# Side-chain replacements in a minibinder against GspH

An arginine on a helix of the general secretion pathway protein GspH, from Leptolyngbya sp. 'hensonii', meets both an acidic and an aromatic side chain of a 70-residue minibinder. Every structure here, and every gain, loss or tie, is computed rather than measured.

Target sequence: MVSALSAFTPIAFACMPPMPQGQSVVGAMNRAQQAFYLEKNTFASSINELGMRPSGDSAFTYSIQKANKVVYNVGTARNPNQVSYIGAVFEVAATDLDKKAVKGETKTLAILCRGNSPGAIRSLPSYKDGSAVCGVGTQQVYRNR

Starting binder: MSKYKVKIEEDKKGNPVVVIYDKDGNIVDRFVITSKKFKAVEQIGDSLIVIEVEKDENGKIKFKAYPIER

Here is the predicted structure of the unmutated complex.
Amino acid sequence: MVSALSAFTPIAFACMPPMPQGQSVVGAMNRAQQAFYLEKNTFASSINELGMRPSGDSAFTYSIQKANKVVYNVGTARNPNQVSYIGAVFEVAATDLDKKAVKGETKTLAILCRGNSPGAIRSLPSYKDGSAVCGVGTQQVYRNR
Amino acid sequence: MSKYKVKIEEDKKGNPVVVIYDKDGNIVDRFVITSKKFKAVEQIGDSLIVIEVEKDENGKIKFKAYPIER
Repeated sequence: MVSALSAFTPIAFACMPPMPQGQSVVGAMNRAQQAFYLEKNTFASSINELGMRPSGDSAFTYSIQKANKVVYNVGTARNPNQVSYIGAVFEVAATDLDKKAVKGETKTLAILCRGNSPGAIRSLPSYKDGSAVCGVGTQQVYRNR
Repeated sequence: MSKYKVKIEEDKKGNPVVVIYDKDGNIVDRFVITSKKFKAVEQIGDSLIVIEVEKDENGKIKFKAYPIER
């Protein structure tokens, strides 16, 4: 009779566990960098430049490290028993990813990595030949293997 | 066959929301696009997914997402 009442339950709310705060924020930093790059043709060097606030919260300190053709977005856990997160956004040739792409076109490629053990992350993600790879002692964060 | 499916949603303010599902239907990523244009490649495991989102002059969302065959 009232099967329709069951259909009013928000499935996304019931089926999706909360994402860790550090993972969520660093992921957002990656996306903000990609949007920033599309507009400015460079990466932001600071969180204020991304239009994000705060540079930290109760659980994580967030920071940005800009390097040649890459930016790193770091969430370092304040609690030494918690894992940290690092994102990277690479400026890449579109032809690295798709040989049918327009020569000279650039794209951004993002990866989000979680530390395998608690504490600050000491290794950076890298990019080679169309693929990003998490640094030693970290692994890419996603829900399906 | 792609391991991932990408859908576009719209929040209450009209912003595009990108949602990425795995083959089992679990959400593996979800984010709002607040810029006028977003073009990026998302790497999940060994998969590369092109995501292109923009609003046209009428405010309608144009959306394209597809795997890169390698």

The binder's fourth strand, including Lys37 through Ile44, runs along the target and hydrogen-bonds backbone to backbone with target Thr108. Each design alters the parent sequence, meaning the best binder so far, and is compared with it.

## Methionine in place of Lys39

Does methionine in place of Lys39 make a better or a worse predicted binder?

Result: A much worse one. Lys39 rests against target Leu38, and with methionine no reliable binding arrangement emerges. Methionine could supply similar greasy contact, so lysine's charged tip may matter, although it has no evident partner.

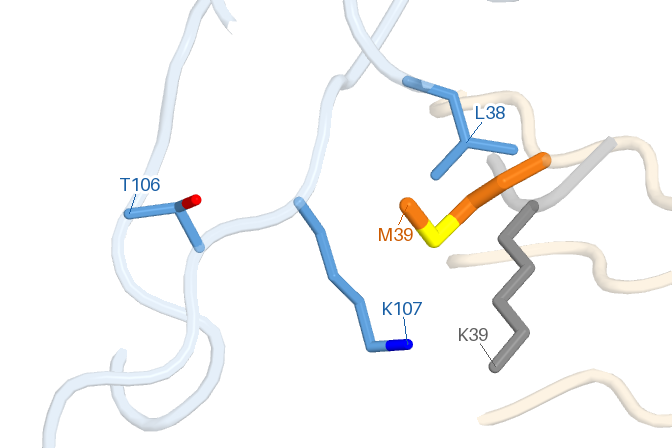
Methionine in place of Lys39, overlaid on the parent's pose near target Leu38 and Lys107, with the old side chain gray, the new orange and target residues blue. The close-ups each come from a single predicted structure, whose polar contacts are dashed; a bond that most other predictions lack is treated as absent in the text.

## Asparagine in place of Leu48

Is predicted binding worse or better with asparagine in place of Leu48?

Result: Better. Both side chains, on the fifth strand, only graze target Leu97, Leu109 and Gly130. Elsewhere, binder Val41 loses contact with target Lys107, but the backbones of Val28, Val41 and Gln43 gain hydrogen bonds to target Arg143, Gln34 and Ala110, respectively. The small polar residue may let the strands settle more closely. This design becomes the parent sequence.

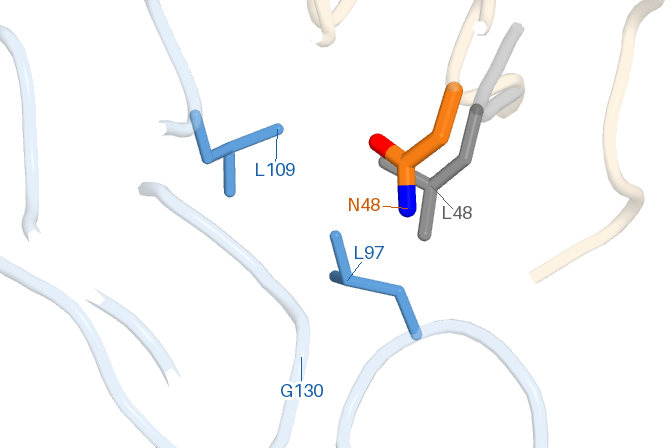
Asparagine in place of Leu48, near target Leu97, Leu109 and Gly130.

## Tyrosine in place of Phe38

Where is the design with tyrosine in place of Phe38 predicted to land relative to the parent sequence?

Result: On par. Phenylalanine lies against Gln34 and Ala35 on the target helix, while tyrosine keeps only the Ala35 contact. The ring apparently suffices, and its added hydroxyl brings no advantage. Phe38 stays.

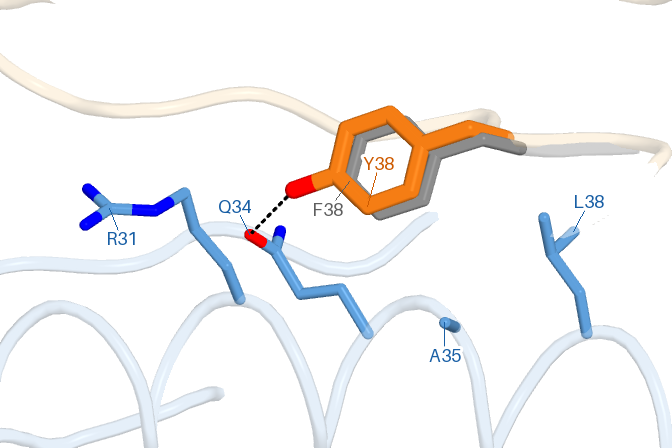
Tyrosine in place of Phe38, beside target Gln34 and Ala35.

## Tyrosine in place of Gln43

Would you expect tyrosine in place of Gln43 to give a better or a worse binder?

Result: A far worse one, with no dependable modelled complex. Gln43 nestles against target Ala132 and hydrogen-bonds to that residue's backbone, while its own backbone bonds to target Ala110 and Gln140. A bulky ring probably cannot fit where the slender amide does.

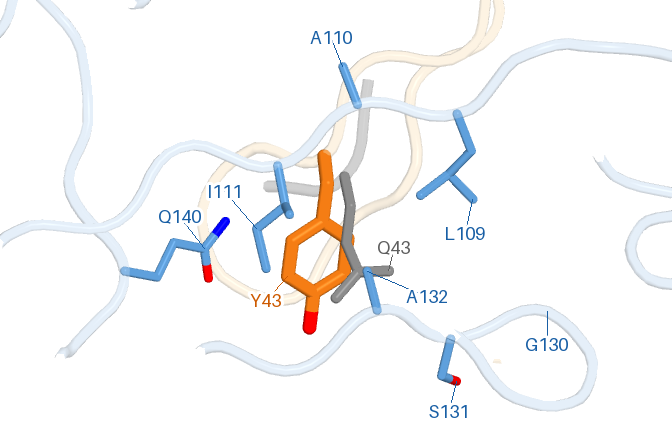
Tyrosine in place of Gln43, among target Ala110, Ala132 and Gln140.

## Leucine in place of Ile44 and tyrosine in place of Arg70

Is computed binding worse or better with leucine in place of Ile44 and tyrosine in place of Arg70?

Result: Worse. Leucine still touches target Tyr142, but the binder's last residue trades a hydrogen bond to target Ser131 for contact with Asp96. The binder shifts, gaining contacts around target Tyr142 and Arg143 through Tyr4 and Asp29, but losing its backbone pairing with Thr108 and Arg143. That disruption may explain the decline, though neither replacement can be singled out.

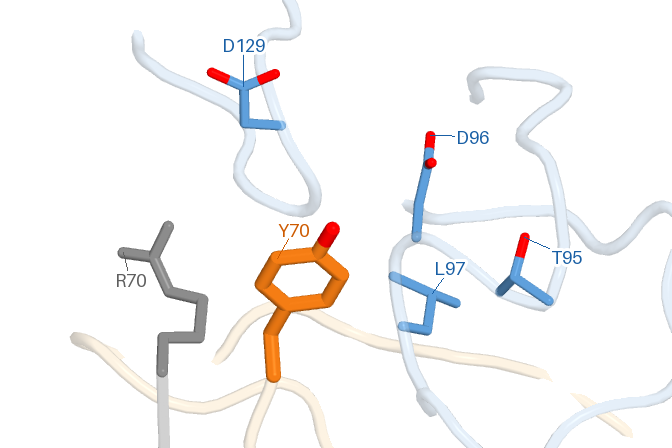
Tyrosine in place of Arg70 near target Asp96 and Leu97, with the parent overlaid on the new pose.

## Arginine in place of Lys39

Where does arginine in place of Lys39 put predicted binding relative to the parent sequence?

Result: Below it. Arginine keeps the contact with target Leu38, so the contacts leave the drop unexplained. Its milder penalty than methionine's suggests that positive charge helps, with lysine's narrower shape fitting best.

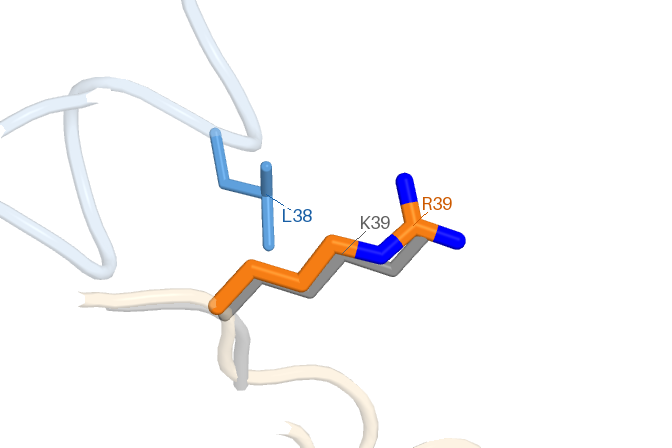
Arginine in place of Lys39, against target Leu38.

## Isoleucine in place of Val6 and lysine in place of Gly45

Do isoleucine in place of Val6 and lysine in place of Gly45 make a better or a worse predicted binder?

Result: A worse one. Position 6 has no consistent target contact either way. The loop backbone at 45 switches its hydrogen bond from target Gln140 to Tyr142. Binder Val41 regains target Lys107, but Val28 loses Tyr142 and Arg143, and Gln43 loses Ala110. Weaker backbone pairing is a plausible cause, and either replacement could be responsible.

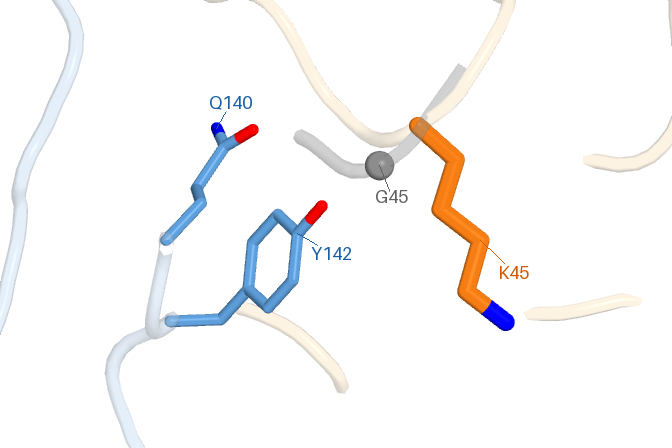
Lysine in place of Gly45, near target Gln140 and Tyr142.

## Aspartate in place of Phe38

Is modelled binding worse or better with aspartate in place of Phe38?

Result: Much worse. The ring's contacts with target Gln34 and Ala35 vanish, and aspartate merely brushes Leu38. The binder moves, bringing Asp29 and Phe31 to target Arg143 and breaking Glu52's salt bridge with target Lys107. Since tyrosine is tolerated, this helix face seems to need a broad ring that a small carboxylate cannot mimic.

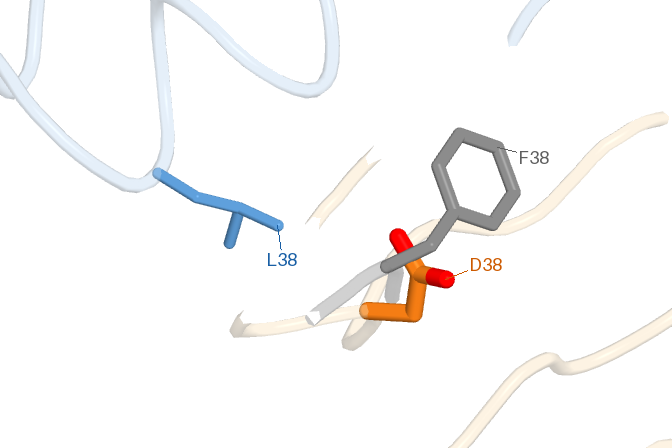
Aspartate in place of Phe38 near target Leu38, with the parent overlaid on the new pose.

## Threonine in place of Ser35

Where is the design with threonine in place of Ser35 predicted to land relative to the parent sequence?

Result: Above it. Neither residue touches the target consistently, so contacts do not explain the gain. The extra methyl group might steady the loop leading into the fourth strand. Thr35 joins Asn48 in the parent sequence.

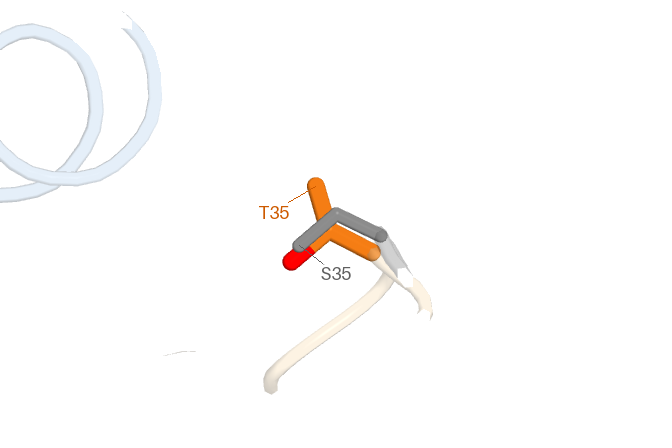
Threonine in place of Ser35, with no target residue close enough to show.

## Aspartate in place of Asn48

Does aspartate in place of Asn48 make a better or a worse predicted binder?

Result: A far worse one, with no credible bound arrangement. In the current parent sequence, Asn48 hydrogen-bonds to the backbone of target Gly130. Aspartate cannot donate such a bond and brings charge close to target Leu97 and Leu109. That may be why even neutral leucine fares better.

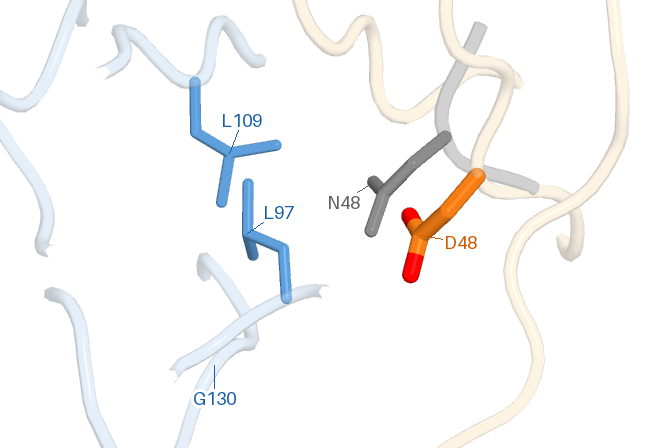
Aspartate in place of Asn48, near target Leu97, Leu109 and Gly130.

## Asparagine in place of Gln43

Is predicted binding worse or better with asparagine in place of Gln43?

Result: Worse. The backbone bonds to target Ala110 and Gln140 survive, but the side chain leaves Ala132, touching Ile111 and bonding to Gln140 instead. One carbon shorter, the amide apparently cannot reach its former partner.

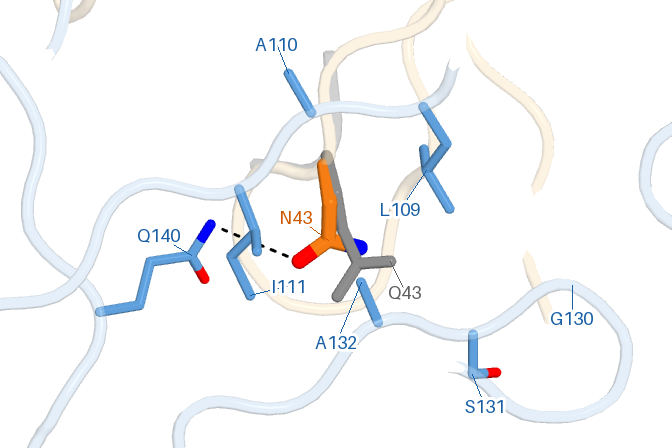
Asparagine in place of Gln43, among target Ile111, Ala132 and Gln140.

## Tyrosine in place of Asp29

Where does tyrosine in place of Asp29 put computed binding relative to the parent sequence?

Result: Below it. Asp29, on the third strand, forms a salt bridge with target Arg31. Tyrosine offers that arginine a hydrogen bond and leans on target Arg143, which apparently does not repay the lost charge pairing.

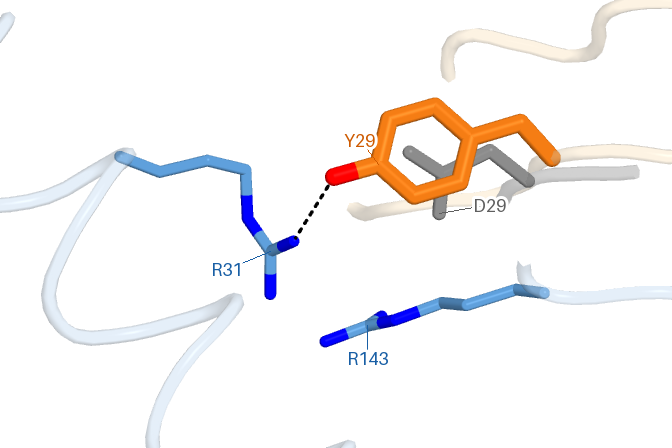
Tyrosine in place of Asp29, near target Arg31 and Arg143.

## Alanine in place of Val28

Does alanine in place of Val28 make a better or a worse predicted binder?

Result: Neither; it stays comparable. Alanine preserves both the contact with target Tyr142 and the backbone pairing with Arg143. The main chain seems to do most of the work here. Val28 is retained.

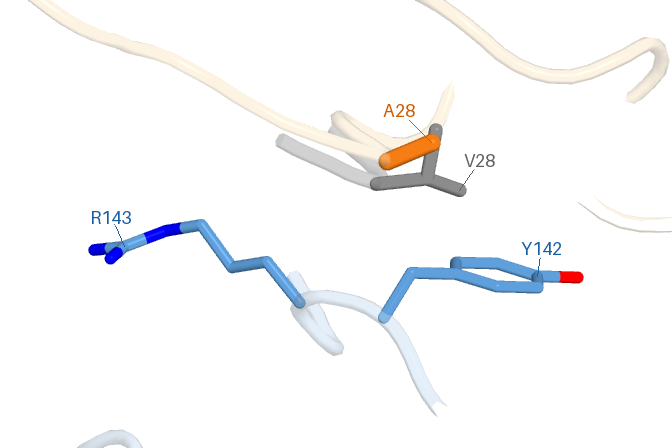
Alanine in place of Val28, beside target Tyr142 and Arg143.

## Isoleucine in place of Gln43

Is modelled binding worse or better with isoleucine in place of Gln43?

Result: Far worse. No convincing complex forms, and isoleucine has no amide to bond with target Ala132. Alongside tyrosine and asparagine, this suggests that the position needs both an amide and glutamine's reach.

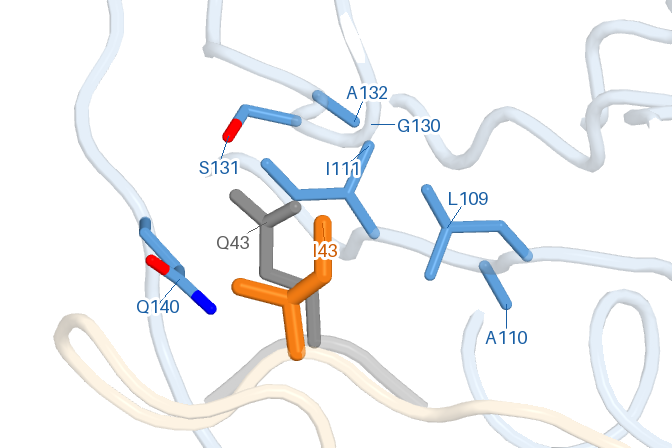
Isoleucine in place of Gln43, among target Ala110, Ala132 and Gln140.

## Leucine in place of Phe31 and asparagine in place of Gln43

Where is the design with leucine in place of Phe31 and asparagine in place of Gln43 predicted to land relative to the parent sequence?

Result: Far below it, with no trustworthy placement on the target. Phe31 lies against target Arg31, where an aromatic face can complement the positive charge. Asn43 alone costs less, so losing the ring probably adds damage, at least in this combination.

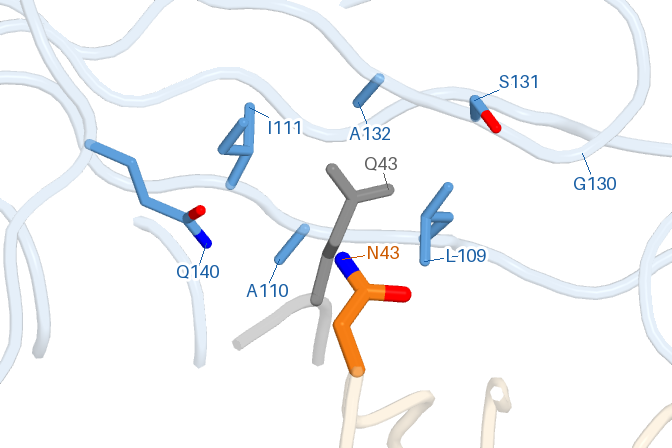
Asparagine in place of Gln43, overlaid on the parent's pose near target Ala132 and Gln140.

## Tryptophan in place of Val28 and leucine in place of Ala40

Do tryptophan in place of Val28 and leucine in place of Ala40 make a better or a worse predicted binder?

Result: A much worse one, whose position on the target is unresolved. Val28 sits against target Tyr142 and Ala40 against target Gln34. Both replacements add bulk at close contacts, so either could crowd the interface.

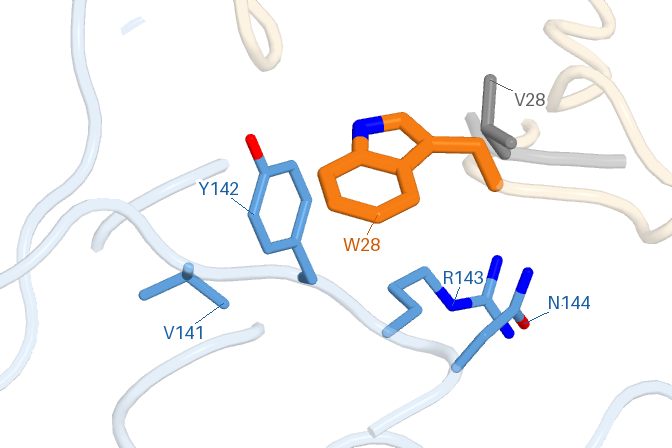
Tryptophan in place of Val28, beside target Tyr142 and Arg143.

## Aspartate in place of Gly45 and phenylalanine in place of Val50

Is predicted binding worse or better with aspartate in place of Gly45 and phenylalanine in place of Val50?

Result: Better. Position 45 keeps its backbone bond to target Gln140. On the fifth strand, Val50 scarcely reaches target Lys107, whereas phenylalanine presses against Leu97, Asp98 and Lys107. Filling that space is a plausible benefit, but the two contributions cannot be separated. Both replacements enter the parent sequence.

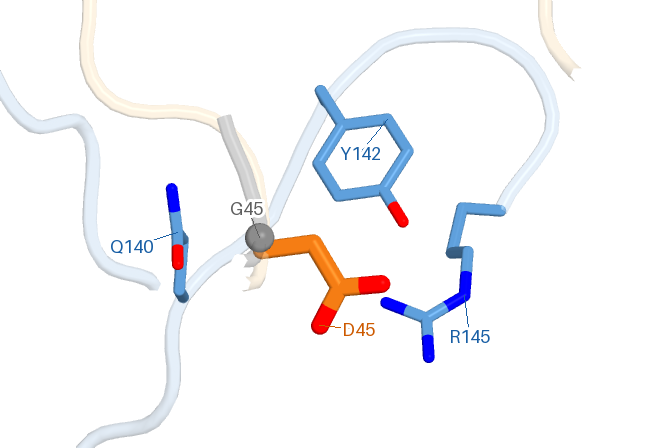
Aspartate in place of Gly45, near target Gln140, Tyr142 and Arg145.

## Histidine in place of Glu42

Where does histidine in place of Glu42 put predicted binding relative to the parent sequence?

Result: Far below it. Glu42 only skims target Leu109 and Ala110, and histidine makes no lasting contact. Binder Ile27 and Val28 find new partners, but Asp29 loses its salt bridge with target Arg31, Phe38 loses Ala35, and Val41 loses Gln34. Glu42 pairs with that arginine in the starting design, so its charge may still help position the binder against the helix.

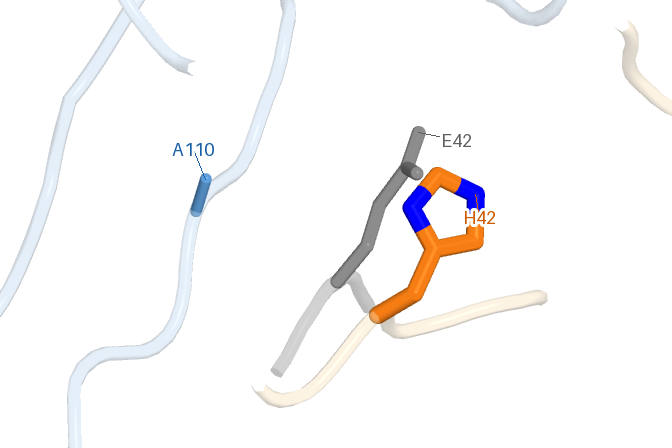
Histidine in place of Glu42, near target Ala110.

## What GspH wants from a binder

The best design carries Thr35, Asp45, Asn48 and Phe50, and is predicted to bind far better than the starting one.

Final binder: MSKYKVKIEEDKKGNPVVVIYDKDGNIVDRFVITTKKFKAVEQIDDSNIFIEVEKDENGKIKFKAYPIER

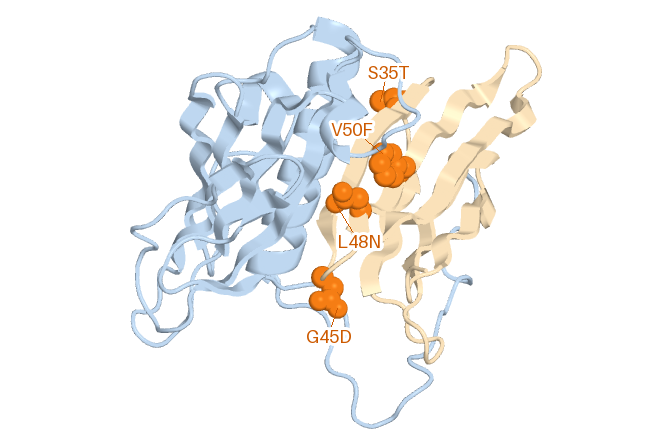
The final complex, with the target pale blue, the binder pale orange and side chains that differ from the start as orange spheres.

The predictions favor a binder anchored by backbone pairing: Val41 and Gln43 with target Thr108 and Ala110, and Val28 with target Arg143. Glutamine is preferred at 43 for reaching target Ala132, and a neutral amide at 48 near target Gly130.

Along the target helix, they favor aspartate at 29 and probably phenylalanine at 31 for Arg31, an aromatic ring at 38, lysine at 39 and glutamate retained at 42. Phenylalanine at 50 beside target Leu97 and aspartate at 45 are supported only as a pair, while threonine at 35 helps without direct contact.

The changes to avoid, on these predictions, are negative charge at 38 or 48, loss of the acids at 29 or 42, a shorter or bulkier residue at 43, and enlarging 28 and 40 together.